# Designing a nanobody against the immunity protein Imm1

The target was Imm1, an immunity protein from Planctomycetaceae, or possibly one domain of it. Its site was a set of strands carrying aromatic, aliphatic and polar side chains, bordered by loops with several acidic residues.

Target sequence: MEQMFLIMLPGNGYKAEKLRVAKLSLSEARSIVEKLTGEFCEGIYANLFDDNEDYVNILGGHEGKYVCTYNTLMEGSLFVYRPGCSTMSPKDERVSINESDYYPPEVIVDAETAAQLLYEFIRQGNIPDGFNWHE

Starting nanobody: QVQLQESGGGLVQPGGSLRLSCAASGSTGYRVREGWYRQAPGKQREQVATIYDEDFIIYADSVKGRFTISRDNAKNTVYLQMNSLKPEDTAVYYCNARYLTPGGNAYSSWGQGTQVTVSS

A model of the two together, with the target as the first chain:
């Protein structure tokens, strides 16, 4: 009937914070995304409890910069791209999203986009429409 | 890296029981969930039972009341007790576990599978 989701955040020390939710408001999604500080190895993981085994990752937070992916067991990852972009530059101009990880600017999004993704994923239970998804 | 090893499969008559085990070894991150999946010839893999950290458990409708998933944290082992087996339960059973790195990225490991055959 009502779908249940697990949201995990990197925790203090050896323990990740876990949330089990059936729904999430946009303001709650924004609050969760803003917990990312951009320190090394921080991210948000979310999955639907059913047998789909897909999950969303939201990484980053440094200077309000995020990378968002939708992941499947069989097909790898899709990234949210900025409008009008569909491929990563193979090279050079990388942007920091935390103190250790760098990504091409085409996949760097803001906190509002990351929050909308988390909100829509929790609402729909599969890859949300309305985002510019590419490999 | 986590390695998963299943055991306990075999041939059993309808109405019989088997207990599958999945032992995890190697380096692990934060455990998200562990589960049993099965695949019969010519069919897609399906979830059988999943246990999340903190004992949230999900069963496929076809096995509810007959199968029980459990975990022994000290042994890093997940079990599937299968009772009242039916020919329709014939499949290769796979253990799967998903882990989360401190940075929030996830990875999964699969076992090699163990054959369960329920023959009338």
């Amino acid at each position: 009937m009502e779908q249940m989701f697990l949201i995990m955040l990197p925790g203090n020390g050896y323990k990740a914070e876990k949330l089990r939710v059936a729904k999430l408001s946009l303001s709650e999604a924004r609050s969760i995304v803003e917990k990312l500080t951009g320190e090394f190895c921080e991210g948000i993981y979310a999955n639907l409890f059913d047998d789909n085994e897909d999950y969303v990752n939201i990484l980053g937070g440094h200077e309000g910069k995020y990378v968002c992916t939708y992941n499947t067991l069989m097909e790898g990852s899709l990234f949210v791209y900025r409008p009008g972009c569909s491929t990563m530059s193979p090279k050079d101009e990388r942007v920091s999203i935390n103190e250790s990880d760098y990504y091409p600017p085409e996949v760097i999004v803001d906190a509002e986009t990351a929050a909308q993704l988390l909100y829509e994923f929790i609402r729909q239970g599969n890859i949300p429409d309305g985002f510019n998804w590419h490999e | 890296q986590v390695q998963l090893q299943e055991s306990g499969g075999g041939l059993v008559q309808p109405g019989g029981s088997l207990r599958l085990s999945c032992a995890a070894s190697g380096s692990t991150g934060y455990r998200v969930r562990e589960g049993w999946y099965r695949q019969a010839p010519g069919k897609q893999r399906e979830q059988v039972a999943t246990i999340y950290d903190e004992d949230f458990i999900i069963y496929a409708d076809s096995v509810k009341g007959r199968f029980t998933i459990s975990r022994d944290n000290a042994k890093n082992t997940v079990y599937l007790q299968m009772n009242s087996l039916k020919p329709e339960d014939t499949a290769v059973y796979y253990c799967n576990a998903r882990y989360l790195t401190p940075g929030g990225n996830a990875y999964s490991s699969w076992g090699q599978g163990t054959q369960v055959t329920v023959s009338s």

All structures and binding outcomes here were computed, not measured. Residues are numbered sequentially along each chain, without an antibody numbering scheme.

The binder met the site with its three variable loops, CDR1 to CDR3, and part of its framework. A script made each mutant from the best design so far, and edits were carried forward only where stated.

## The three loops and the rim of the site

The first mutant combined D53R and G103D. Binder Asp53 had formed a salt bridge with target Lys18, and Gly103 had made backbone hydrogen bonds with target Cys41 and Gly43. Predicted binding was far worse than that of the starting design. The mutant could not be placed reliably on the target. Reversing a charge beside a lysine may have caused repulsion, but either edit could have been responsible.

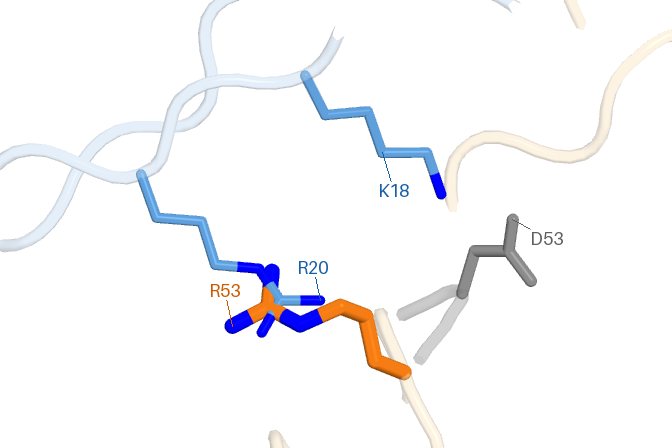
D53R laid onto the earlier pose near target Lys18 and Arg20, with the old side chain gray, the new one orange and target residues blue. Dashes in these pictures mark polar contacts in a single prediction; the text goes by what most predictions agree on, which may be fewer bonds.

Y30K replaced a CDR1 tyrosine that lay against target Tyr14 and Lys15 and hydrogen-bonded to the Gly13 backbone. Modelled binding was greatly diminished, and no dependable pose emerged. A flexible, charged lysine probably could not substitute for the ring's broad packing surface.

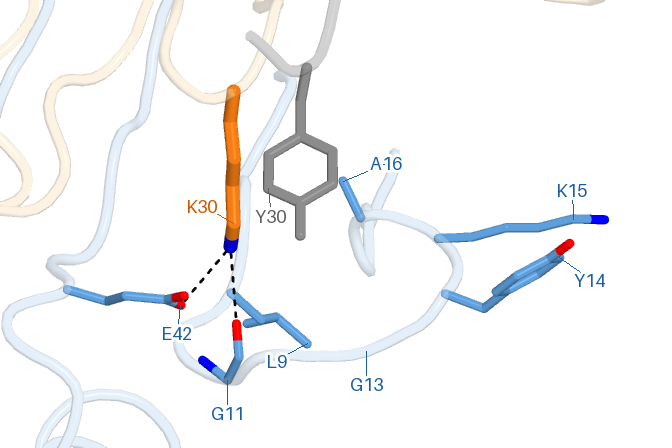
Y30K beside target Gly13, Tyr14 and Lys15.

G104N and S108N altered CDR3, where the Gly104 backbone bonded to target Asn57 and Ser108 grazed target Leu73. The predicted result was essentially no change in binding. Asn104 kept the backbone bond and added bonds to the target backbone at Cys41 and Glu42, while Asn108 rested on target Leu73. Polar groups must shed water to bind, which may have cancelled the gain.

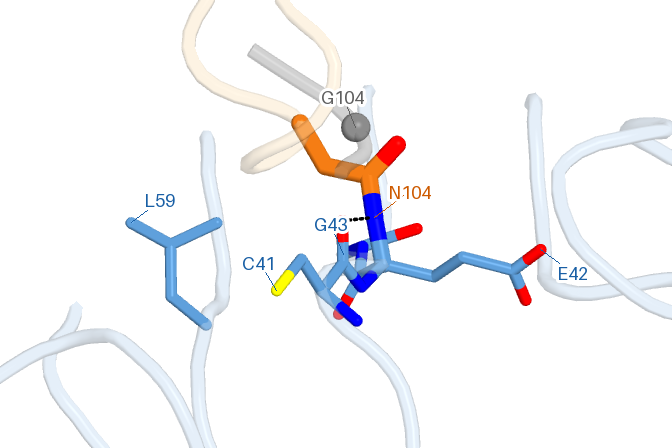
G104N near target Cys41, Glu42, Gly43 and Leu59.

I58Y and G103F changed an isoleucine resting on target Phe49 and the glycine bonded to target Cys41 and Gly43. Their computed effect on binding was detrimental. Tyr58 now met target Asp50, and Phe103 met target Ser100. Both rings seemed to trade useful contacts for poorer ones.

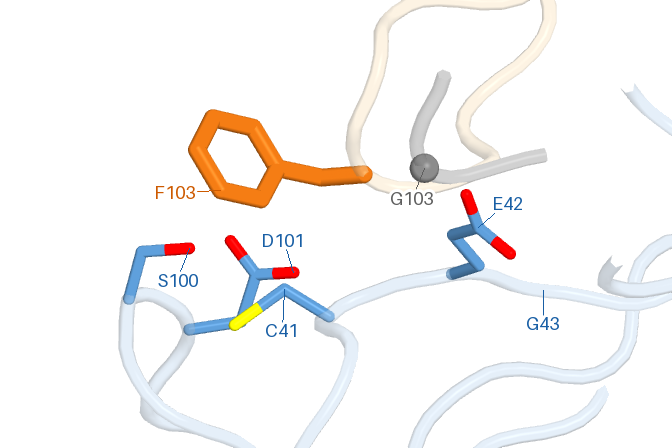
G103F with target Cys41, Gly43 and Ser100.

## The strand face

N105R changed a CDR3 asparagine that lay against target Leu59. The edit pushed predicted binding upward and was carried forward. Arg105 touched the same leucine, and binder Gln47 gained a hydrogen bond to target Glu53. Arginine's longer hydrocarbon stem may have covered the leucine better, and its charge may have suited this acidic target.

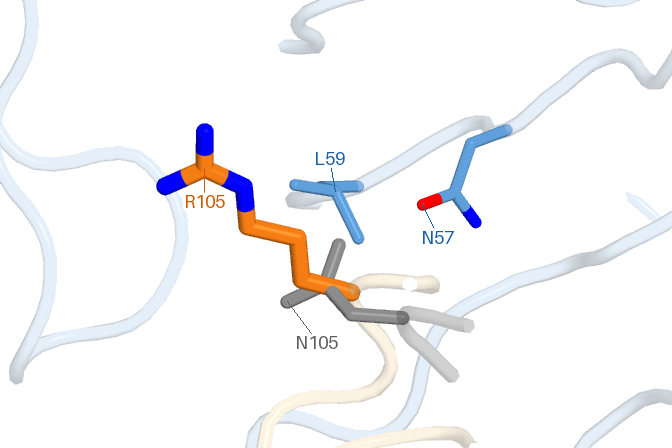
N105R beside target Asn57 and Leu59.

R33K and Y52R came next. Binder Arg33 had a salt bridge to target Glu53, while Tyr52 touched target Leu6 and Phe49 and bonded to Asn47. Expected binding was worse than that of the best design so far. Lys33 preserved the bridge, but Arg52 engaged only Phe49 of those three target partners. Losing the ring was the likelier cause, though the pairing left this unproven.

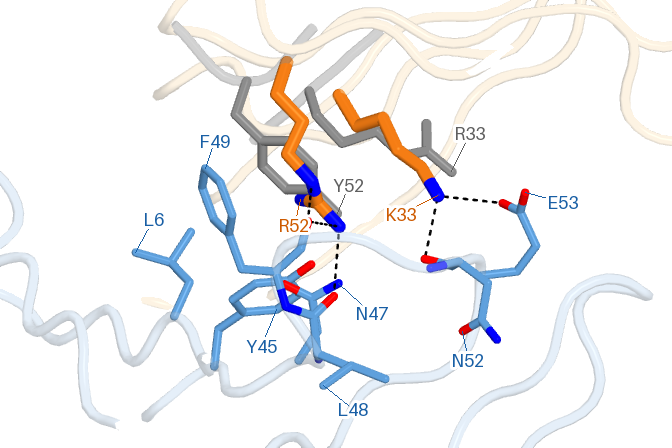
Y52R and R33K among target Leu6, Asn47, Phe49 and Glu53.

R98L and R105T removed two binder arginines. Arg98 had lain against target Tyr45 and Tyr55, bonding to Tyr45 and the Glu53 backbone, and Arg105 had covered target Leu59. Modelled binding was diminished. Leu98 still met both tyrosines, without the hydrogen bonds, and Thr105 scarcely reached the target. Either shortening could have been costly.

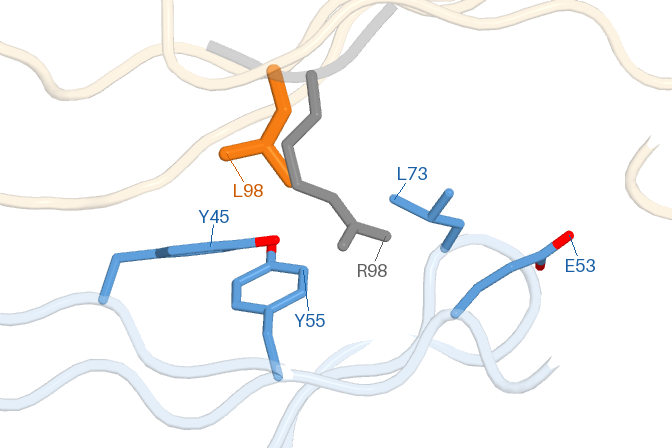
R98L near target Tyr45, Glu53 and Tyr55.

V32E and G104L replaced a valine seated on target Met8 and Tyr45 and the glycine bonded to target Asn57. The predicted result was a large loss of binding. Glu32 bonded to target Tyr45 and Asn47, and Leu104 reached target Met8 and its surroundings, but binder Tyr52 lost its hold on target Leu6 and Asn47. Burying a charge or crowding the loop may have outweighed the added contacts.

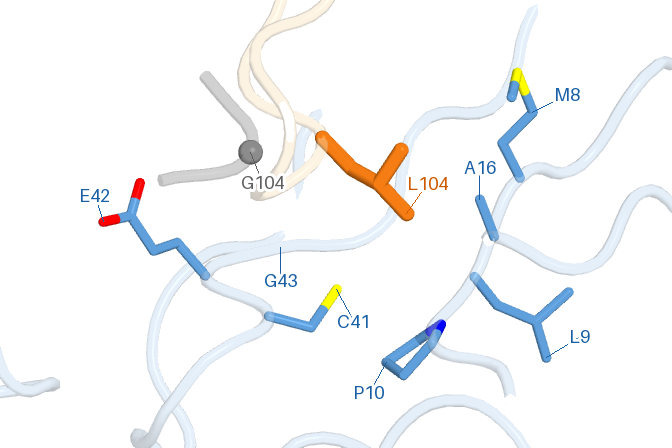
G104L among target Met8, Leu9, Ala16, Cys41 and Gly43.

V32F and G103L enlarged the same valine and a glycine that by then only brushed target Cys41 to Gly43 and Leu59. They pushed computed binding sharply downward. Phe32 kept the valine's partners and Leu103 met target Cys41, but binder Arg33 and Tyr37 lost their bonds to target Glu53. Extra bulk plausibly shifted how the binder sat.

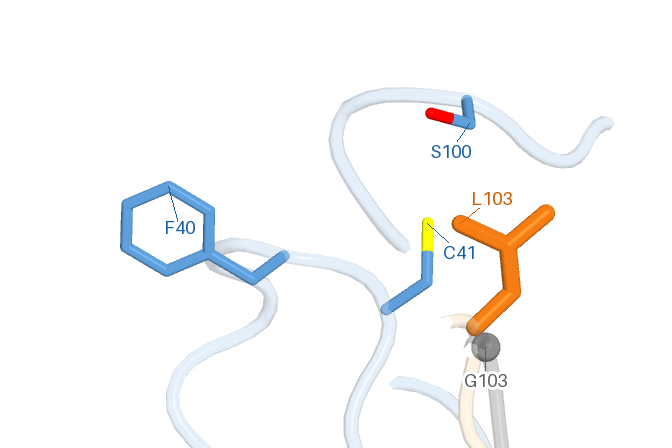
G103L near target Phe40, Cys41 and Ser100.

R98M and P102R changed the arginine on target Tyr45 and Tyr55 and a proline that skimmed target Phe40 to Glu42. Predicted binding was better than that of the best design so far, and both edits were kept. Met98 lay against both tyrosines, and Arg102 made a backbone-to-backbone bond with target Cys41. Binder Arg33 exchanged its salt bridge for hydrogen bonds to target Tyr45, Asn47 and Asn52. Flexible methionine often suits aromatic surfaces, although either edit might have supplied the gain.

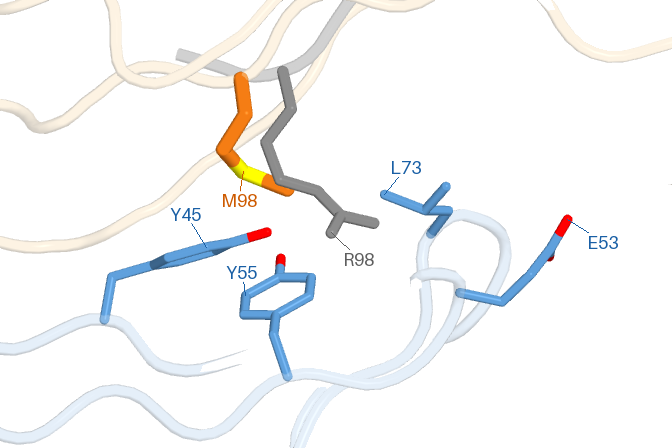
R98M beside target Tyr45, Glu53 and Tyr55.

N96E and L100F altered an asparagine on target Leu73 and a leucine lightly touching target Gly43 and Tyr45. Modelled binding was severely diminished. Glu96 nearly lost its contact, while Phe100 pressed against target Gly43, Ile44 and Tyr45. An acid beside a hydrophobic residue, or a ring too large for the space, could have explained this.

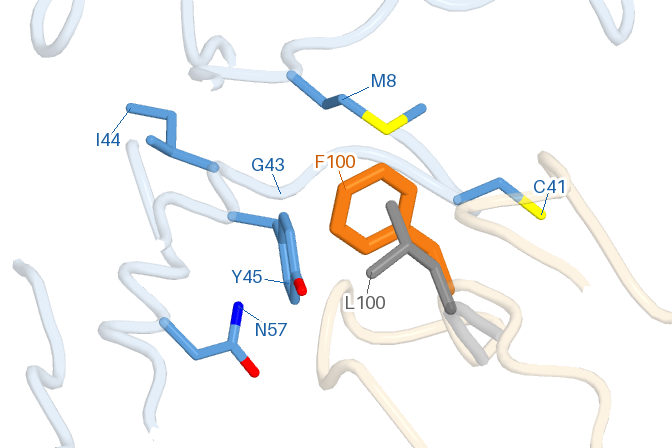
L100F with target Gly43, Ile44 and Tyr45.

## CDR2 and the neighboring loops

R33Y and F56W replaced the arginine bonded to target Tyr45, Asn47 and Asn52 and a phenylalanine on target Leu6, Lys18, Arg20 and Phe49. The predicted result was an improvement in binding, and both were carried forward. Tyr33 touched and bonded to target Asn52, and Trp56 added target Leu19 to the old ring's partners. The larger ring may have covered this patch more fully, but its contribution was not isolated.

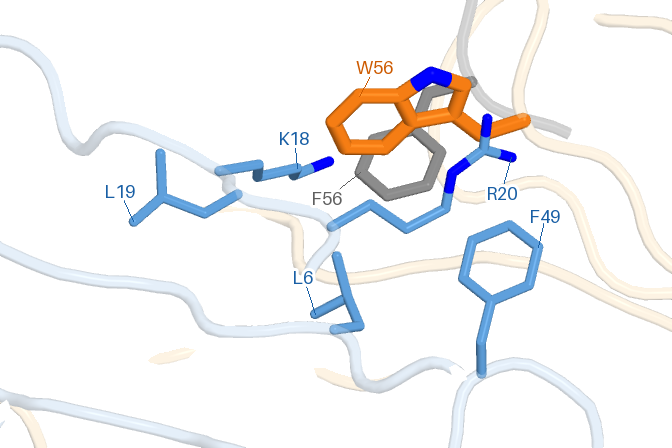
F56W among target Leu6, Lys18, Leu19, Arg20 and Phe49.

I57L and L100I swapped isomers. Binder Ile57 had only grazed target Phe49, whereas Leu100 now sat on target Met8 and Tyr45. The computed effect on binding was about neutral, and neither edit was kept. Leu57 made no lasting contact, and Ile100 retained only target Met8. Such modest changes in shape were apparently tolerable here.

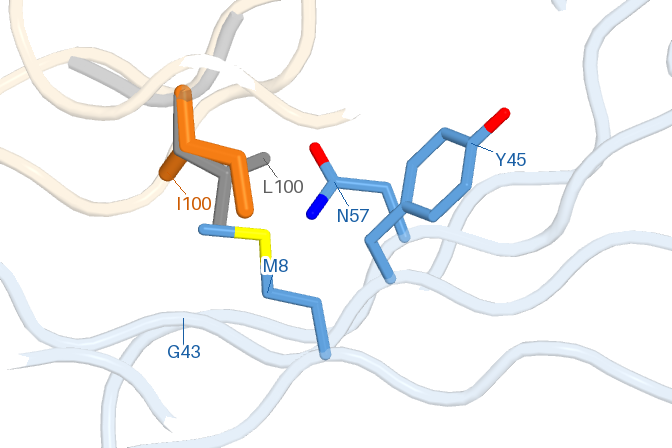
L100I near target Met8, Gly43, Tyr45 and Asn57.

L100I was then paired with G104N, at the glycine bonded to target Asn57. Together they pushed predicted binding far downward, although each had appeared in a neutral mutant. Ile100 touched target Met8 and Tyr45, but Asn104 bonded to the target backbone at Glu42 and Gly43 instead of to Asn57. Binder Gly103 also lost a bond to target Asn98. Perhaps the loop could absorb either change but not both, though other positions had also changed since G104N was first tried.

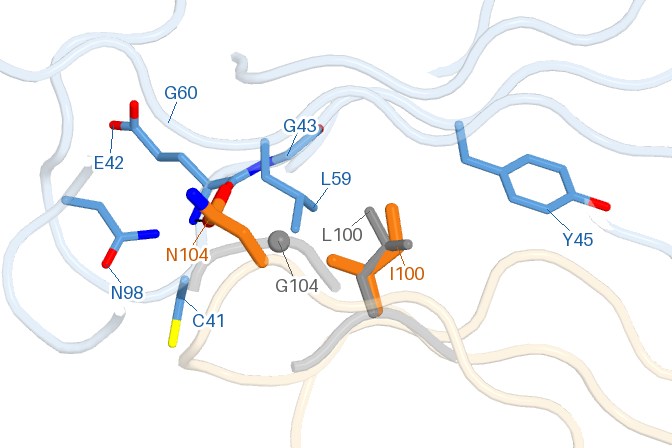
G104N and L100I with target Glu42, Gly43, Tyr45, Leu59 and Asn98.

Y52K removed the CDR2 tyrosine that lay on target Leu6 and Phe49 and bonded to Lys18, Asn47 and the Phe49 backbone. Expected binding was far worse than that of the best design so far. Lys52 found hydrogen bonds along the target from Asn47 to Asn52 but left Leu6, and the backbones of binder Arg31 and Val32 lost their bonds to target Lys18. As with arginine earlier, polar contacts apparently could not replace the ring.

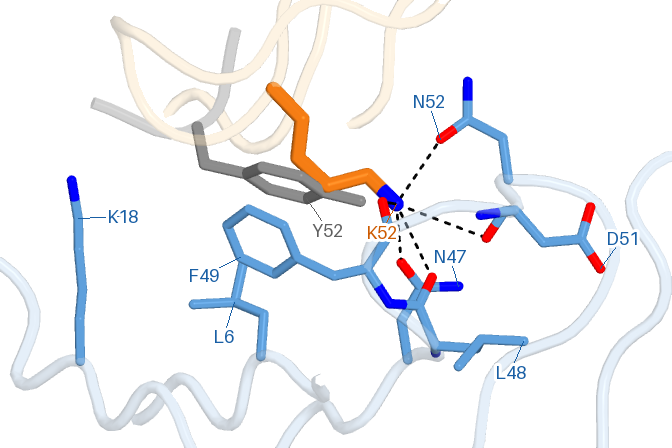
Y52K beside target Leu6, Lys18, Asn47, Phe49 and Asn52.

W56Y and R105W changed the tryptophan spanning target Leu6, Lys18 to Arg20 and Phe49, and the arginine on target Leu59. Modelled binding was diminished. Tyr56 no longer reached target Lys18 or Leu19, while Trp105 added target Thr69, Phe79 and Tyr103. The smaller ring at position 56 or the lost charge at 105 may have outweighed that new packing.

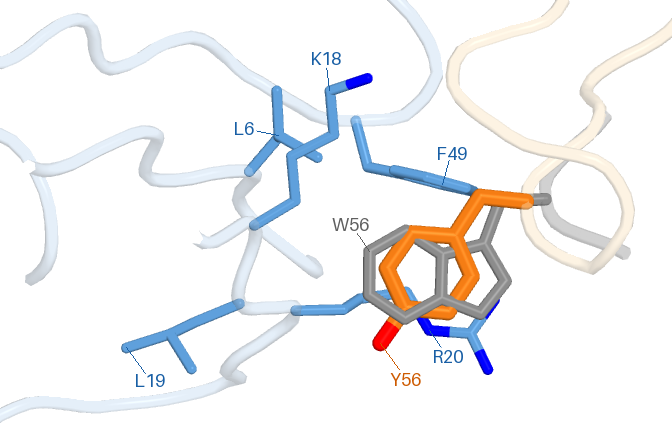
W56Y near target Leu6, Lys18, Leu19, Arg20 and Phe49.

Y33R and L100G replaced the tyrosine bonded to target Asn52 and the leucine on target Met8 and Tyr45. The predicted result was a large loss of binding. Arg33 recovered its earlier hydrogen bonds, but Gly100 had no stable contact, and binder Ala106 no longer rested on target Tyr55 and Asn57. Since Arg33 had served in earlier designs, the missing leucine side chain was the stronger suspect.

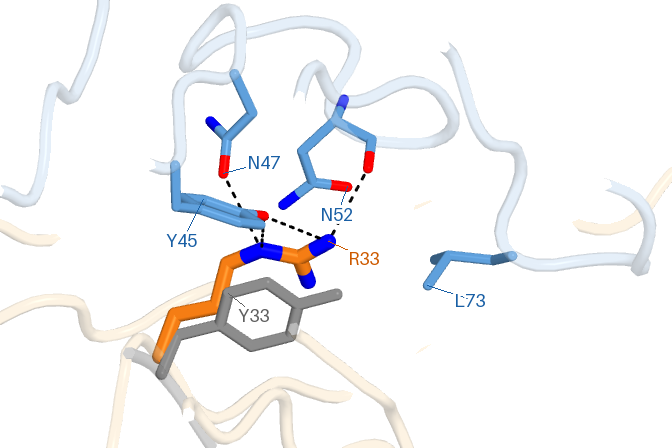
Y33R beside target Tyr45, Asn47 and Asn52.

## What Imm1 wants from a binder

The best design overall carried R33Y, F56W, R98M, P102R and N105R. It was predicted to bind far better than the starting nanobody, with a confidently modelled interface.

Final sequence: QVQLQESGGGLVQPGGSLRLSCAASGSTGYRVYEGWYRQAPGKQREQVATIYDEDWIIYADSVKGRFTISRDNAKNTVYLQMNSLKPEDTAVYYCNAMYLTRGGRAYSSWGQGTQVTVSS

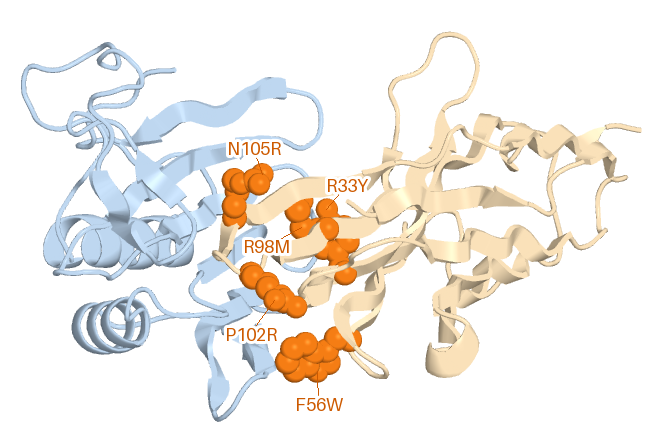
The whole final complex, with the target pale blue, the binder pale orange and side chains that differ from the start as orange spheres.

The predictions favored aromatic side chains in CDR1 and CDR2. Single edits gave the clearest support to binder Tyr30, beside target Tyr14, and binder Tyr52, over target Leu6 and Phe49. Binder Trp56 on the adjoining patch and Tyr33 at target Asn52 were favored as a pair.

Over target Met8, Tyr45 and Tyr55, the predictions favored nonpolar side chains of moderate size: binder Val32, Met98 and Leu100. Further along CDR3, they favored Arg102, which arrived with Met98, glycines at 103 and 104 bonding through their backbones, and Arg105 against target Leu59, the only gain traced to a single edit.

The predictions argued against lysine at binder position 30 and a positive side chain at 52. Less certainly, because the edits were paired, they argued against charge reversal at 53, charge or bulk at 32 and 103, leucine at 104, and a much larger or smaller residue at 100. Added contacts often accompanied weaker predicted binding when existing ones were disturbed.